Mutations in a minibinder designed against a helix-turn-helix transcriptional regulator

The target is a helix-turn-helix transcriptional regulator from Pseudomonadota, and the sequence used may represent a single domain of it. The site lies mainly on helices in its C-terminal half, with a contribution from the N-terminus.

Target sequence: MQTTDFLNQLKAAYGLTSDYQLAKKLSITTSAITNYRSGRSFLNDEMALKVADLLEVDPLIVMACVHAERYSRAGSYEVFNFWADVAERAMSANDKMTHNAA

Starting binder, 67 residues: SSPYADNLRARLERNRSKLSPESIAEIEREYAELERLLAVFPPDSPEVRQQVAKTRGTLMAALLRDQ

Computed backbone of the complex, before any changes:
């Protein structure tokens, strides 16, 4: 998932029909949303934690996905692969724990 | 060839059994677009890097959704 995918999931989860409503939900400006959608900005770690809390998703998944996005656009393949692996493992571990709870 | 494209293919194949047919079709379409861009742009170009990020994001979203 990318930054914009998480924003769209928030809109769906909370029935928001506009980025104006989304900006208010997140307590940020509409300019900040525009920067996320254009790829000029990515969710920082604090915002990733807030987004994860609102979506009820493991914050490691959100943070790792956004870090992978950042490095896929500008940065080393090795760092991209690291964060992509972290995200994938966090998803798999979460699923295994959910299914194996006795 | 692109190590990003190879990495994405490997991740898709590793996780194929966890994904719905609809998610696989979506990811395959985005991977095909990545291959098309690689025929026109260098692997380090903004166009290719942007498509890599998109396709990776779609794969991760599908893994979260489809389980």
């Amino acid at each position: 998932m990318q930054t914009t995918d998480f924003l769209n999931q928030l809109k769906a989860a909370y029935g928001l029909t506009s980025d104006y409503q989304l900006a208010k939900k997140l307590s940020i400006t509409t300019s900040a949303i525009t920067n996320y959608r254009s790829g000029r900005s990515f969710l920082n770690d604090e915002m990733a934690l807030k987004v994860a809390d609102l979506l009820e998703v493991d914050p490691l998944i959100v943070m790792a996905c956004v870090h992978a996005e950042r490095y896929s656009r500008a940065g080393s393949y090795e760092v991209f692969n690291f964060w992509a692996d972290v995200a994938e493992r966090a998803m798999s571990a979460n699923d295994k724990m959910t299914h194996n709870a006795a | 060839s692109s190590p990003y494209a190879d990495n994405l293919r490997a991740r898709l194949e590793r996780n194929r059994s966890k994904l719905s047919p609809e998610s696989i079709a979506e990811i395959e379409r985005e991977y095909a677009e990545l291959e098309r861009l690689l025929a026109v742009f260098p692997p380090d170009s903004p166009e290719v890097r942007q498509q890599v990020a998109k396709t990776r994001g779609t794969l991760m979203a599908a893994l979260l959704r489809d389980q």

All structures and outcomes described here are computational predictions for the binding interface, and none is measured. Each candidate is made by mutating the running best, beginning with the starting binder, for which no reliable bound position is predicted.

Relative to the starting binder, R49E gives a much better predicted binder. The complex now takes a defined arrangement, although Glu49, in binder helix 3, makes no persistent contact with the target. The contacts therefore do not explain the gain. R49E is carried forward.

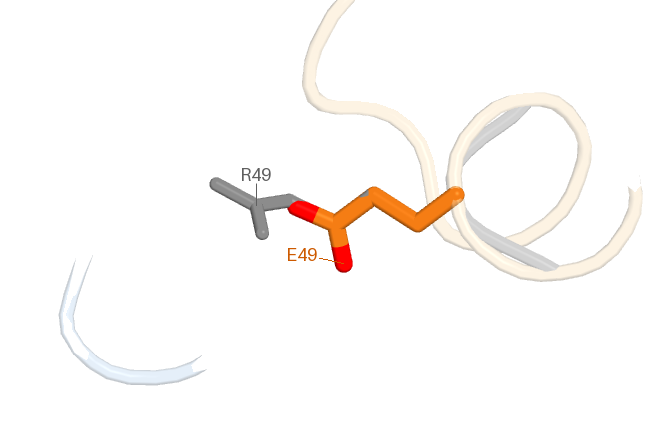
R49E, with the old binder overlaid on the new pose, the old side chain gray and the new one orange; target residues, blue in the close-ups, are too distant to appear here. In every panel, a dashed line is a polar contact in that particular model; the description keeps to bonds found in a majority of the models.

When placed in the running best, L64W appears strongly unfavorable to predicted binding. Leu64, late in binder helix 3, grazes target Ile61, Met91 and Asn94, whereas tryptophan packs against target Val57 and Ile61. At the other end of the interface, binder Tyr4 gains contacts with target Arg73 and Ala74. The bulky ring may shift the binder into a poorer overall fit, and Leu64 is retained.

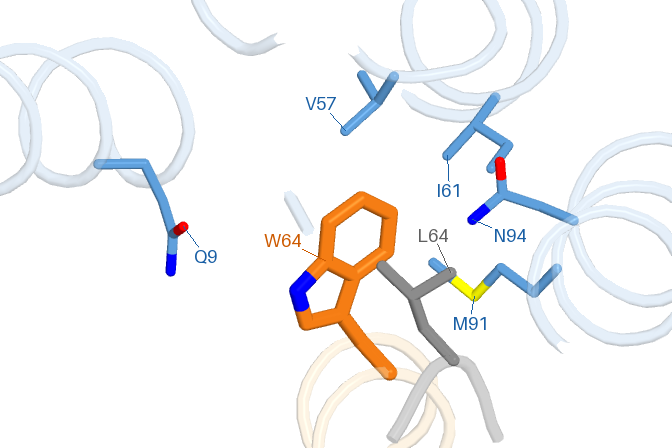
L64W with target Gln9, Val57, Ile61, Met91 and Asn94.

The next candidate, K18F/M60P, is predicted to bind far more weakly than the running best. Lys18 in binder helix 1 only brushes target Ser92, while Met60 in helix 3 rests on target Glu88 and Met91. After mutation, the binder cannot be placed reliably. Proline lacks the amide hydrogen needed within a helix and is a plausible cause, but the two effects are not separated. Neither mutation is kept.

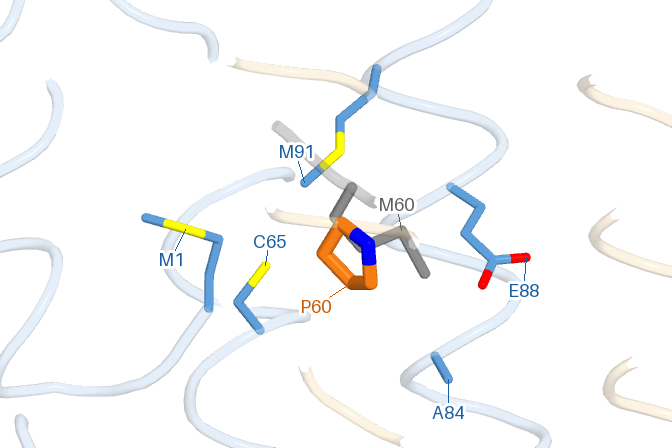
M60P with target Met1, Cys65, Ala84, Glu88 and Met91.

If Y4M is introduced, binding is expected to weaken greatly. Tyr4, at the start of binder helix 1, lies against target Ser72, Tyr77 and Phe80, and with methionine the model finds no dependable arrangement. A flexible thioether may replace the ring poorly on this aromatic patch, at least in this background. Tyr4 stays.

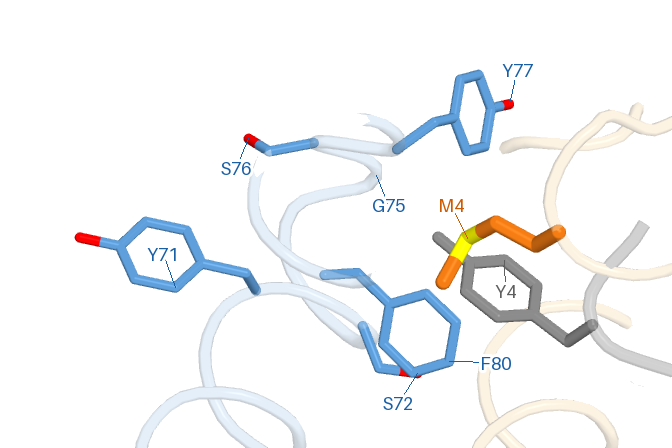
Y4M with target Tyr71, Ser72, Gly75, Ser76, Tyr77 and Phe80.

Relative to the running best, L63I yields a much poorer predicted binder and is discarded. Leu63 in binder helix 3 packs against target Met91, but the isoleucine variant has no well-defined docking position. Isoleucine branches closer to the backbone and favors helices less, so shape may matter here as well as hydrophobicity.

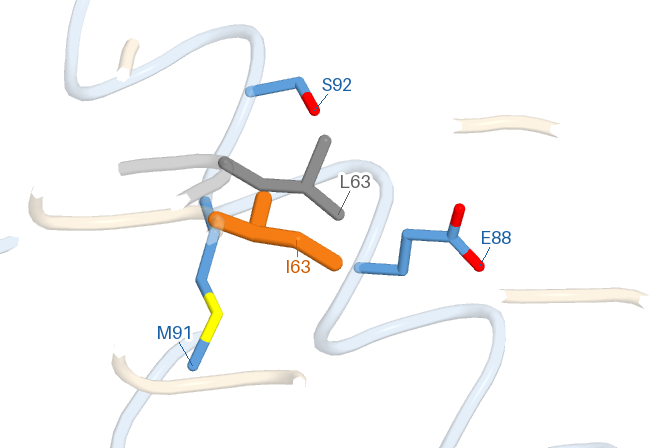
L63I with target Glu88, Met91 and Ser92.

In the model, R56F appears favorable to binding. Arg56, midway along binder helix 3, packs only against target Phe80, whereas phenylalanine also reaches target Ala68 and Ala84. The small alanines leave a nonpolar surface that probably suits a ring better than a charged group. Elsewhere, binder Tyr4 gains a hydrogen bond to the backbone of target Tyr77, and binder Glu49 and Val52 settle against target Arg73 and Ser72, respectively. The running best now carries R49E/R56F.

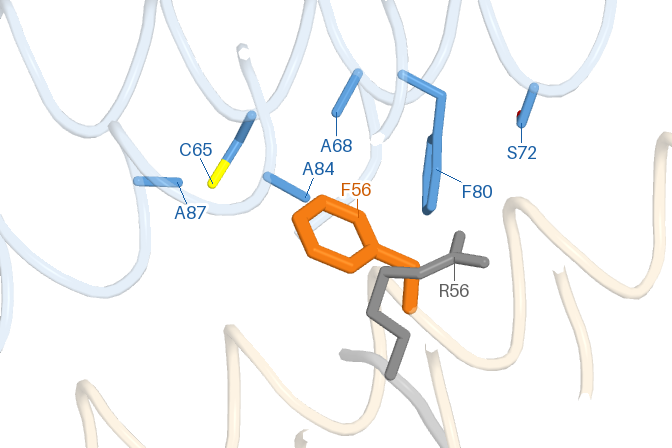
R56F with target Cys65, Ala68, Ser72, Phe80, Ala84 and Ala87.

The candidate carrying G57H is predicted to bind more weakly than the running best. Gly57 in binder helix 3 forms a backbone-to-backbone hydrogen bond with target Met1. Histidine exchanges this for packing against target Met1 and Gln2, suggesting that a side chain obstructs the close approach of the two backbones. Gly57 is retained.

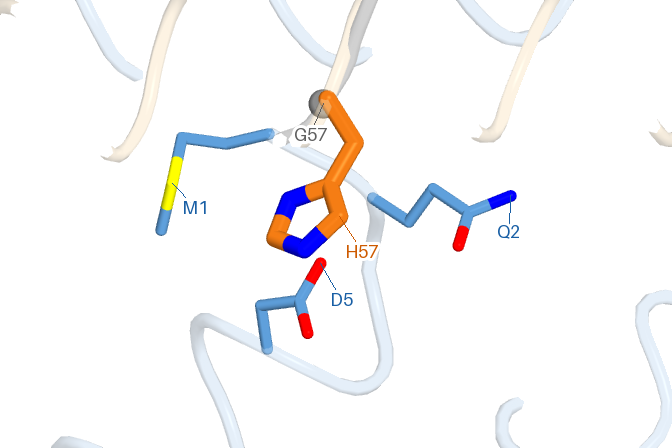
G57H with target Met1, Gln2 and Asp5.

Introducing R11L is expected to weaken binding sharply. Arg11 in binder helix 1 forms salt bridges with target Asp85 and Glu88, hydrogen-bonds to the side chain and backbone of target Asn81, and packs against target Ala84 and Asp85. Leucine merely packs against target Glu88, and binder Asn7 loses its hydrogen bond to target Tyr77. An acidic, polar patch is thus left without its cationic partner, which probably accounts for the loss. Arg11 stays.

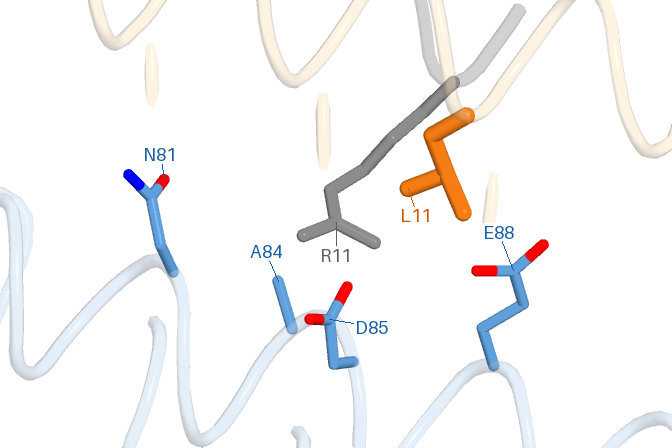
R11L with target Asn81, Ala84, Asp85 and Glu88.

Q50D gives a predicted binder roughly equivalent to the running best. Gln50 in binder helix 3 makes only glancing contact with target Arg73, and aspartate turns this into a salt bridge. Binder Leu64 and Gln67 also gain contacts with target Met91. A charge pair at the rim may gain little over solvation by water, and the mutation is not adopted.

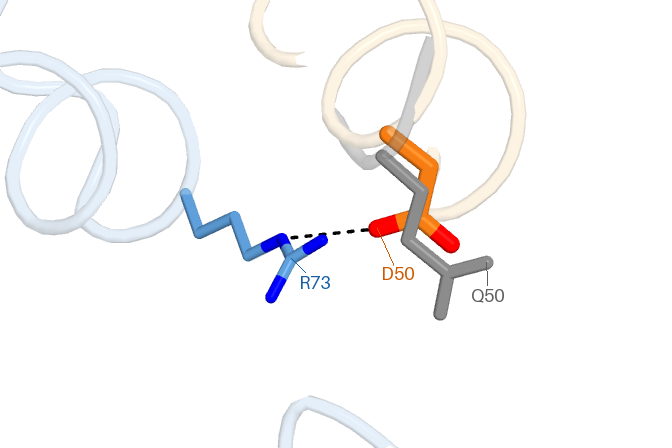
Q50D with target Arg73.

Placed in the running best, K18S appears largely inconsequential for predicted binding. Binder Lys18 now hydrogen-bonds to target Ser92, while the shorter serine holds no lasting contact. This peripheral bond seems dispensable, and the running best is unchanged.

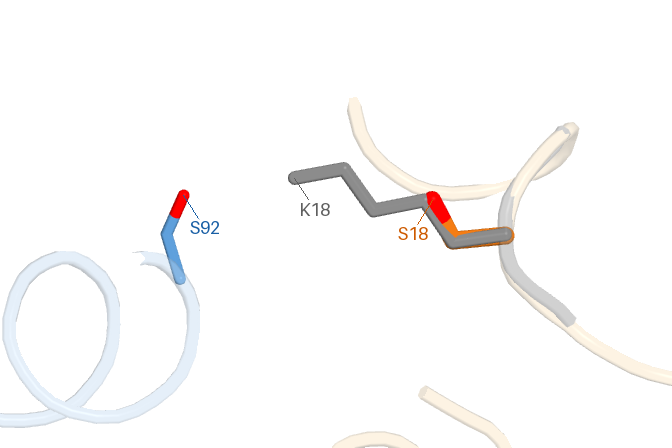
K18S with target Ser92.

The R11A/L63I candidate is computed to bind far more weakly than the running best and is set aside. Binder Ala11 loses the arginine's polar network and only skims target Glu88, while binder Ile63 still packs against target Met91. The binder also loses the hydrogen bond from Asn7 to target Tyr77 and the salt bridge from Arg14 to target Asp85. The lost contacts point toward position 11, but L63I was damaging alone in an earlier background, so both may contribute.

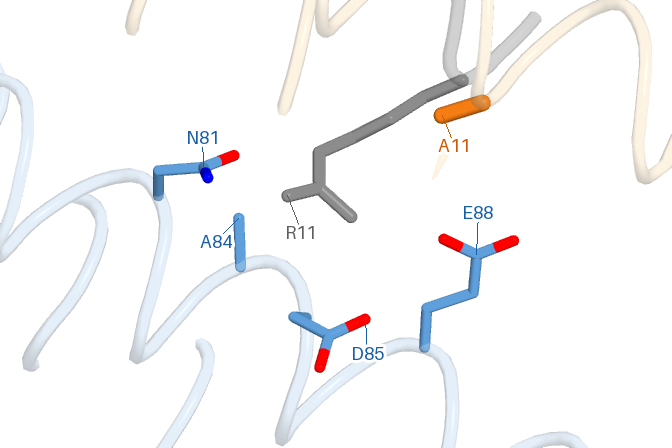
R11A with target Asn81, Ala84, Asp85 and Glu88.

If E49K/F56R is introduced, predicted binding weakens greatly. Binder Glu49 had packed against target Arg73, and binder Phe56 against target Ala68, Phe80 and Ala84, but the double mutant has no reliable placement. Like the starting binder, it pairs a cation at position 49 with Arg56 and fails to dock clearly. The share of each mutation is unresolved, and neither is kept.

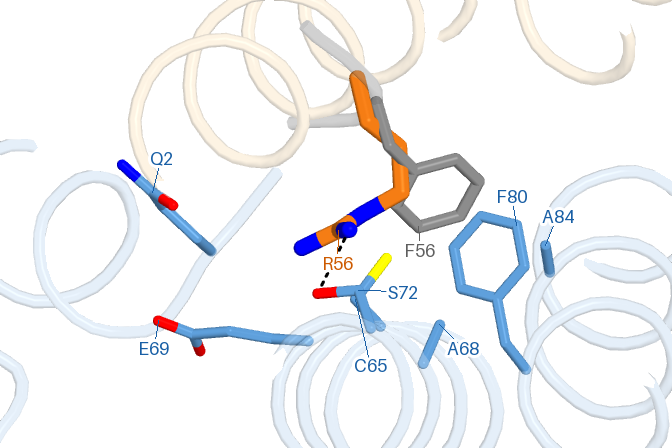
F56R with target Gln2, Cys65, Ala68, Glu69, Ser72, Phe80 and Ala84.

Relative to the running best, E49L/G57T makes a poorer predicted binder. Binder Leu49 keeps the contact with target Arg73, adds one with target Gly75, and hydrogen-bonds through its backbone to target Ser72. Binder Thr57 packs against target Glu69 but lacks glycine's bond to target Met1. Binder Ala61 also loses Met1, and binder Arg14 its salt bridge to target Asp85. The result agrees with G57H, although it cannot be assigned to threonine alone. The pair is not adopted.

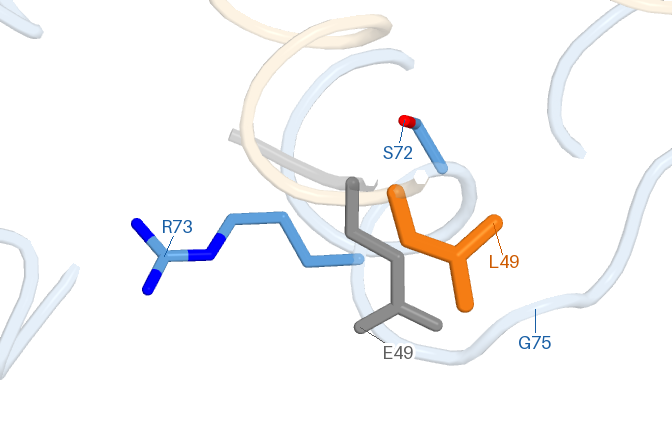
E49L with target Ser72, Arg73 and Gly75.

Y4F/M60E appears to have little net effect on predicted binding. Binder Phe4 preserves the packing against target Ser72, Tyr77 and Phe80 and adds Arg73, but loses the hydrogen bond to the Tyr77 backbone. Binder Glu60 keeps methionine's contacts with target Cys65 and Met91, gives up target Ala87, and hydrogen-bonds to the backbone of target Met1. Both mutations may be tolerated, or their effects may cancel. The running best stands.

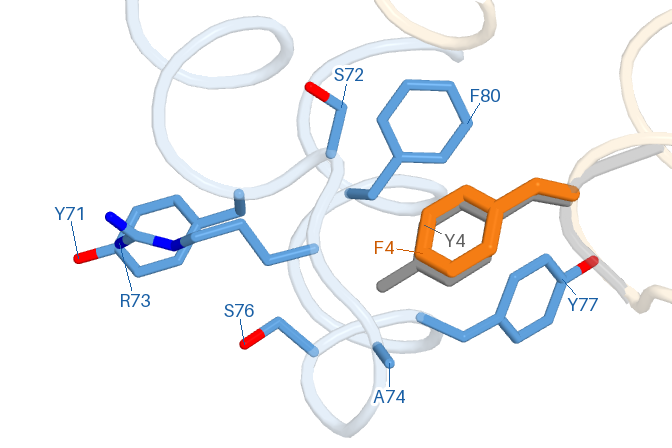
Y4F with target Tyr71, Ser72, Arg73, Ala74, Ser76, Tyr77 and Phe80.

The Y4R/E49R candidate is predicted to bind more strongly than the running best and replaces it. Binder Arg4 retains only the packing against target Tyr77. Binder Arg49 does much more than glutamate, packing against target Ser72 and Arg73, hydrogen-bonding to the backbones of target Ser72 and Gly75, and bonding to Ser72 through its own backbone. Binder Ala53 also bonds to target Ser72 and binder Phe56 extends to target Ala87, while binder Pro3 and Asn7 lose their contacts with target Tyr77. Arg49 may take up space vacated by Tyr4, though neither mutation is isolated. Since Arg49 is the starting residue, its value evidently depends on the rest of the binder.

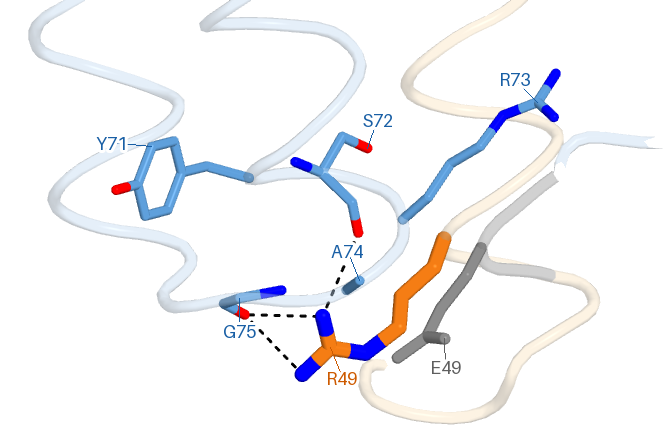
E49R with target Tyr71, Ser72, Arg73, Ala74 and Gly75.

If V52I is introduced, predicted binding stays about the same. Valine and isoleucine at this position in binder helix 3 both pack against target Phe80, so the extra carbon finds no new partner. Binder Arg14 gains a salt bridge to target Asp85 without evident benefit, and Val52 is retained.

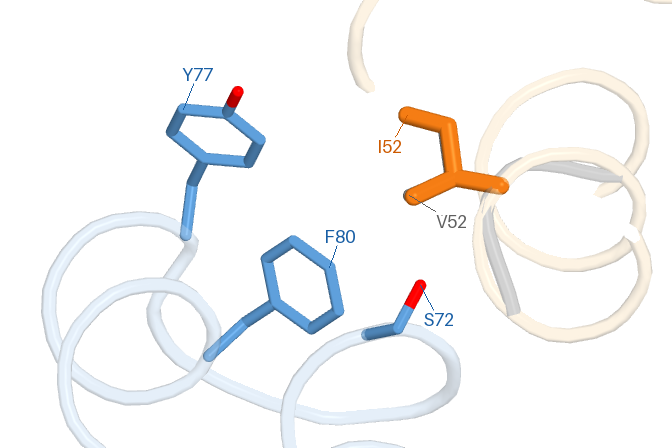
V52I with target Ser72, Tyr77 and Phe80.

The best design overall differs from the start only by Y4R/R56F, position 49 having returned to arginine. It has a confidently modelled interface and is predicted to bind far better than the starting binder.

Final sequence: SSPRADNLRARLERNRSKLSPESIAEIEREYAELERLLAVFPPDSPEVRQQVAKTFGTLMAALLRDQ

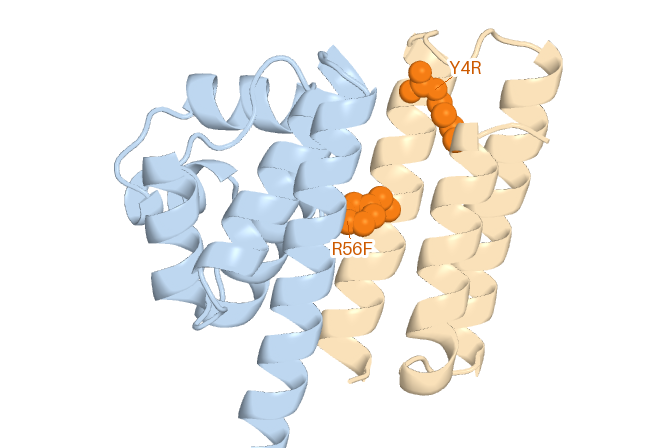
The final complex, with the target pale blue, the binder pale orange and the side chains that differ from the start as orange spheres.

For this target, the predictions favor a largely nonpolar face on binder helix 3 beside a polar, cationic face on helix 1. In helix 3, Phe56 covers target Ala68, Phe80, Ala84 and Ala87, supported by valine or isoleucine at position 52. Met60, Leu63 and Leu64 gather around target Met91, and Gly57 lets the backbone meet target Met1. In helix 1, position 11 calls for arginine against target Asn81, Asp85 and Glu88, with Asn7, Arg14 and Asn15 adding polar contacts that were not tested by mutation. At the target's Ser72 to Tyr77 edge, binder Arg4 and Arg49 are favored as a pair in the presence of Phe56, while binder positions 18 and 50 seem to matter little.

The predictions disfavor nonpolar replacements for binder Arg11, arginine at position 56, side chains at 57, isoleucine at 63, tryptophan at 64, methionine at 4 in the background tested, and probably proline at 60. An added salt bridge or new packing contact does not by itself ensure better predicted binding.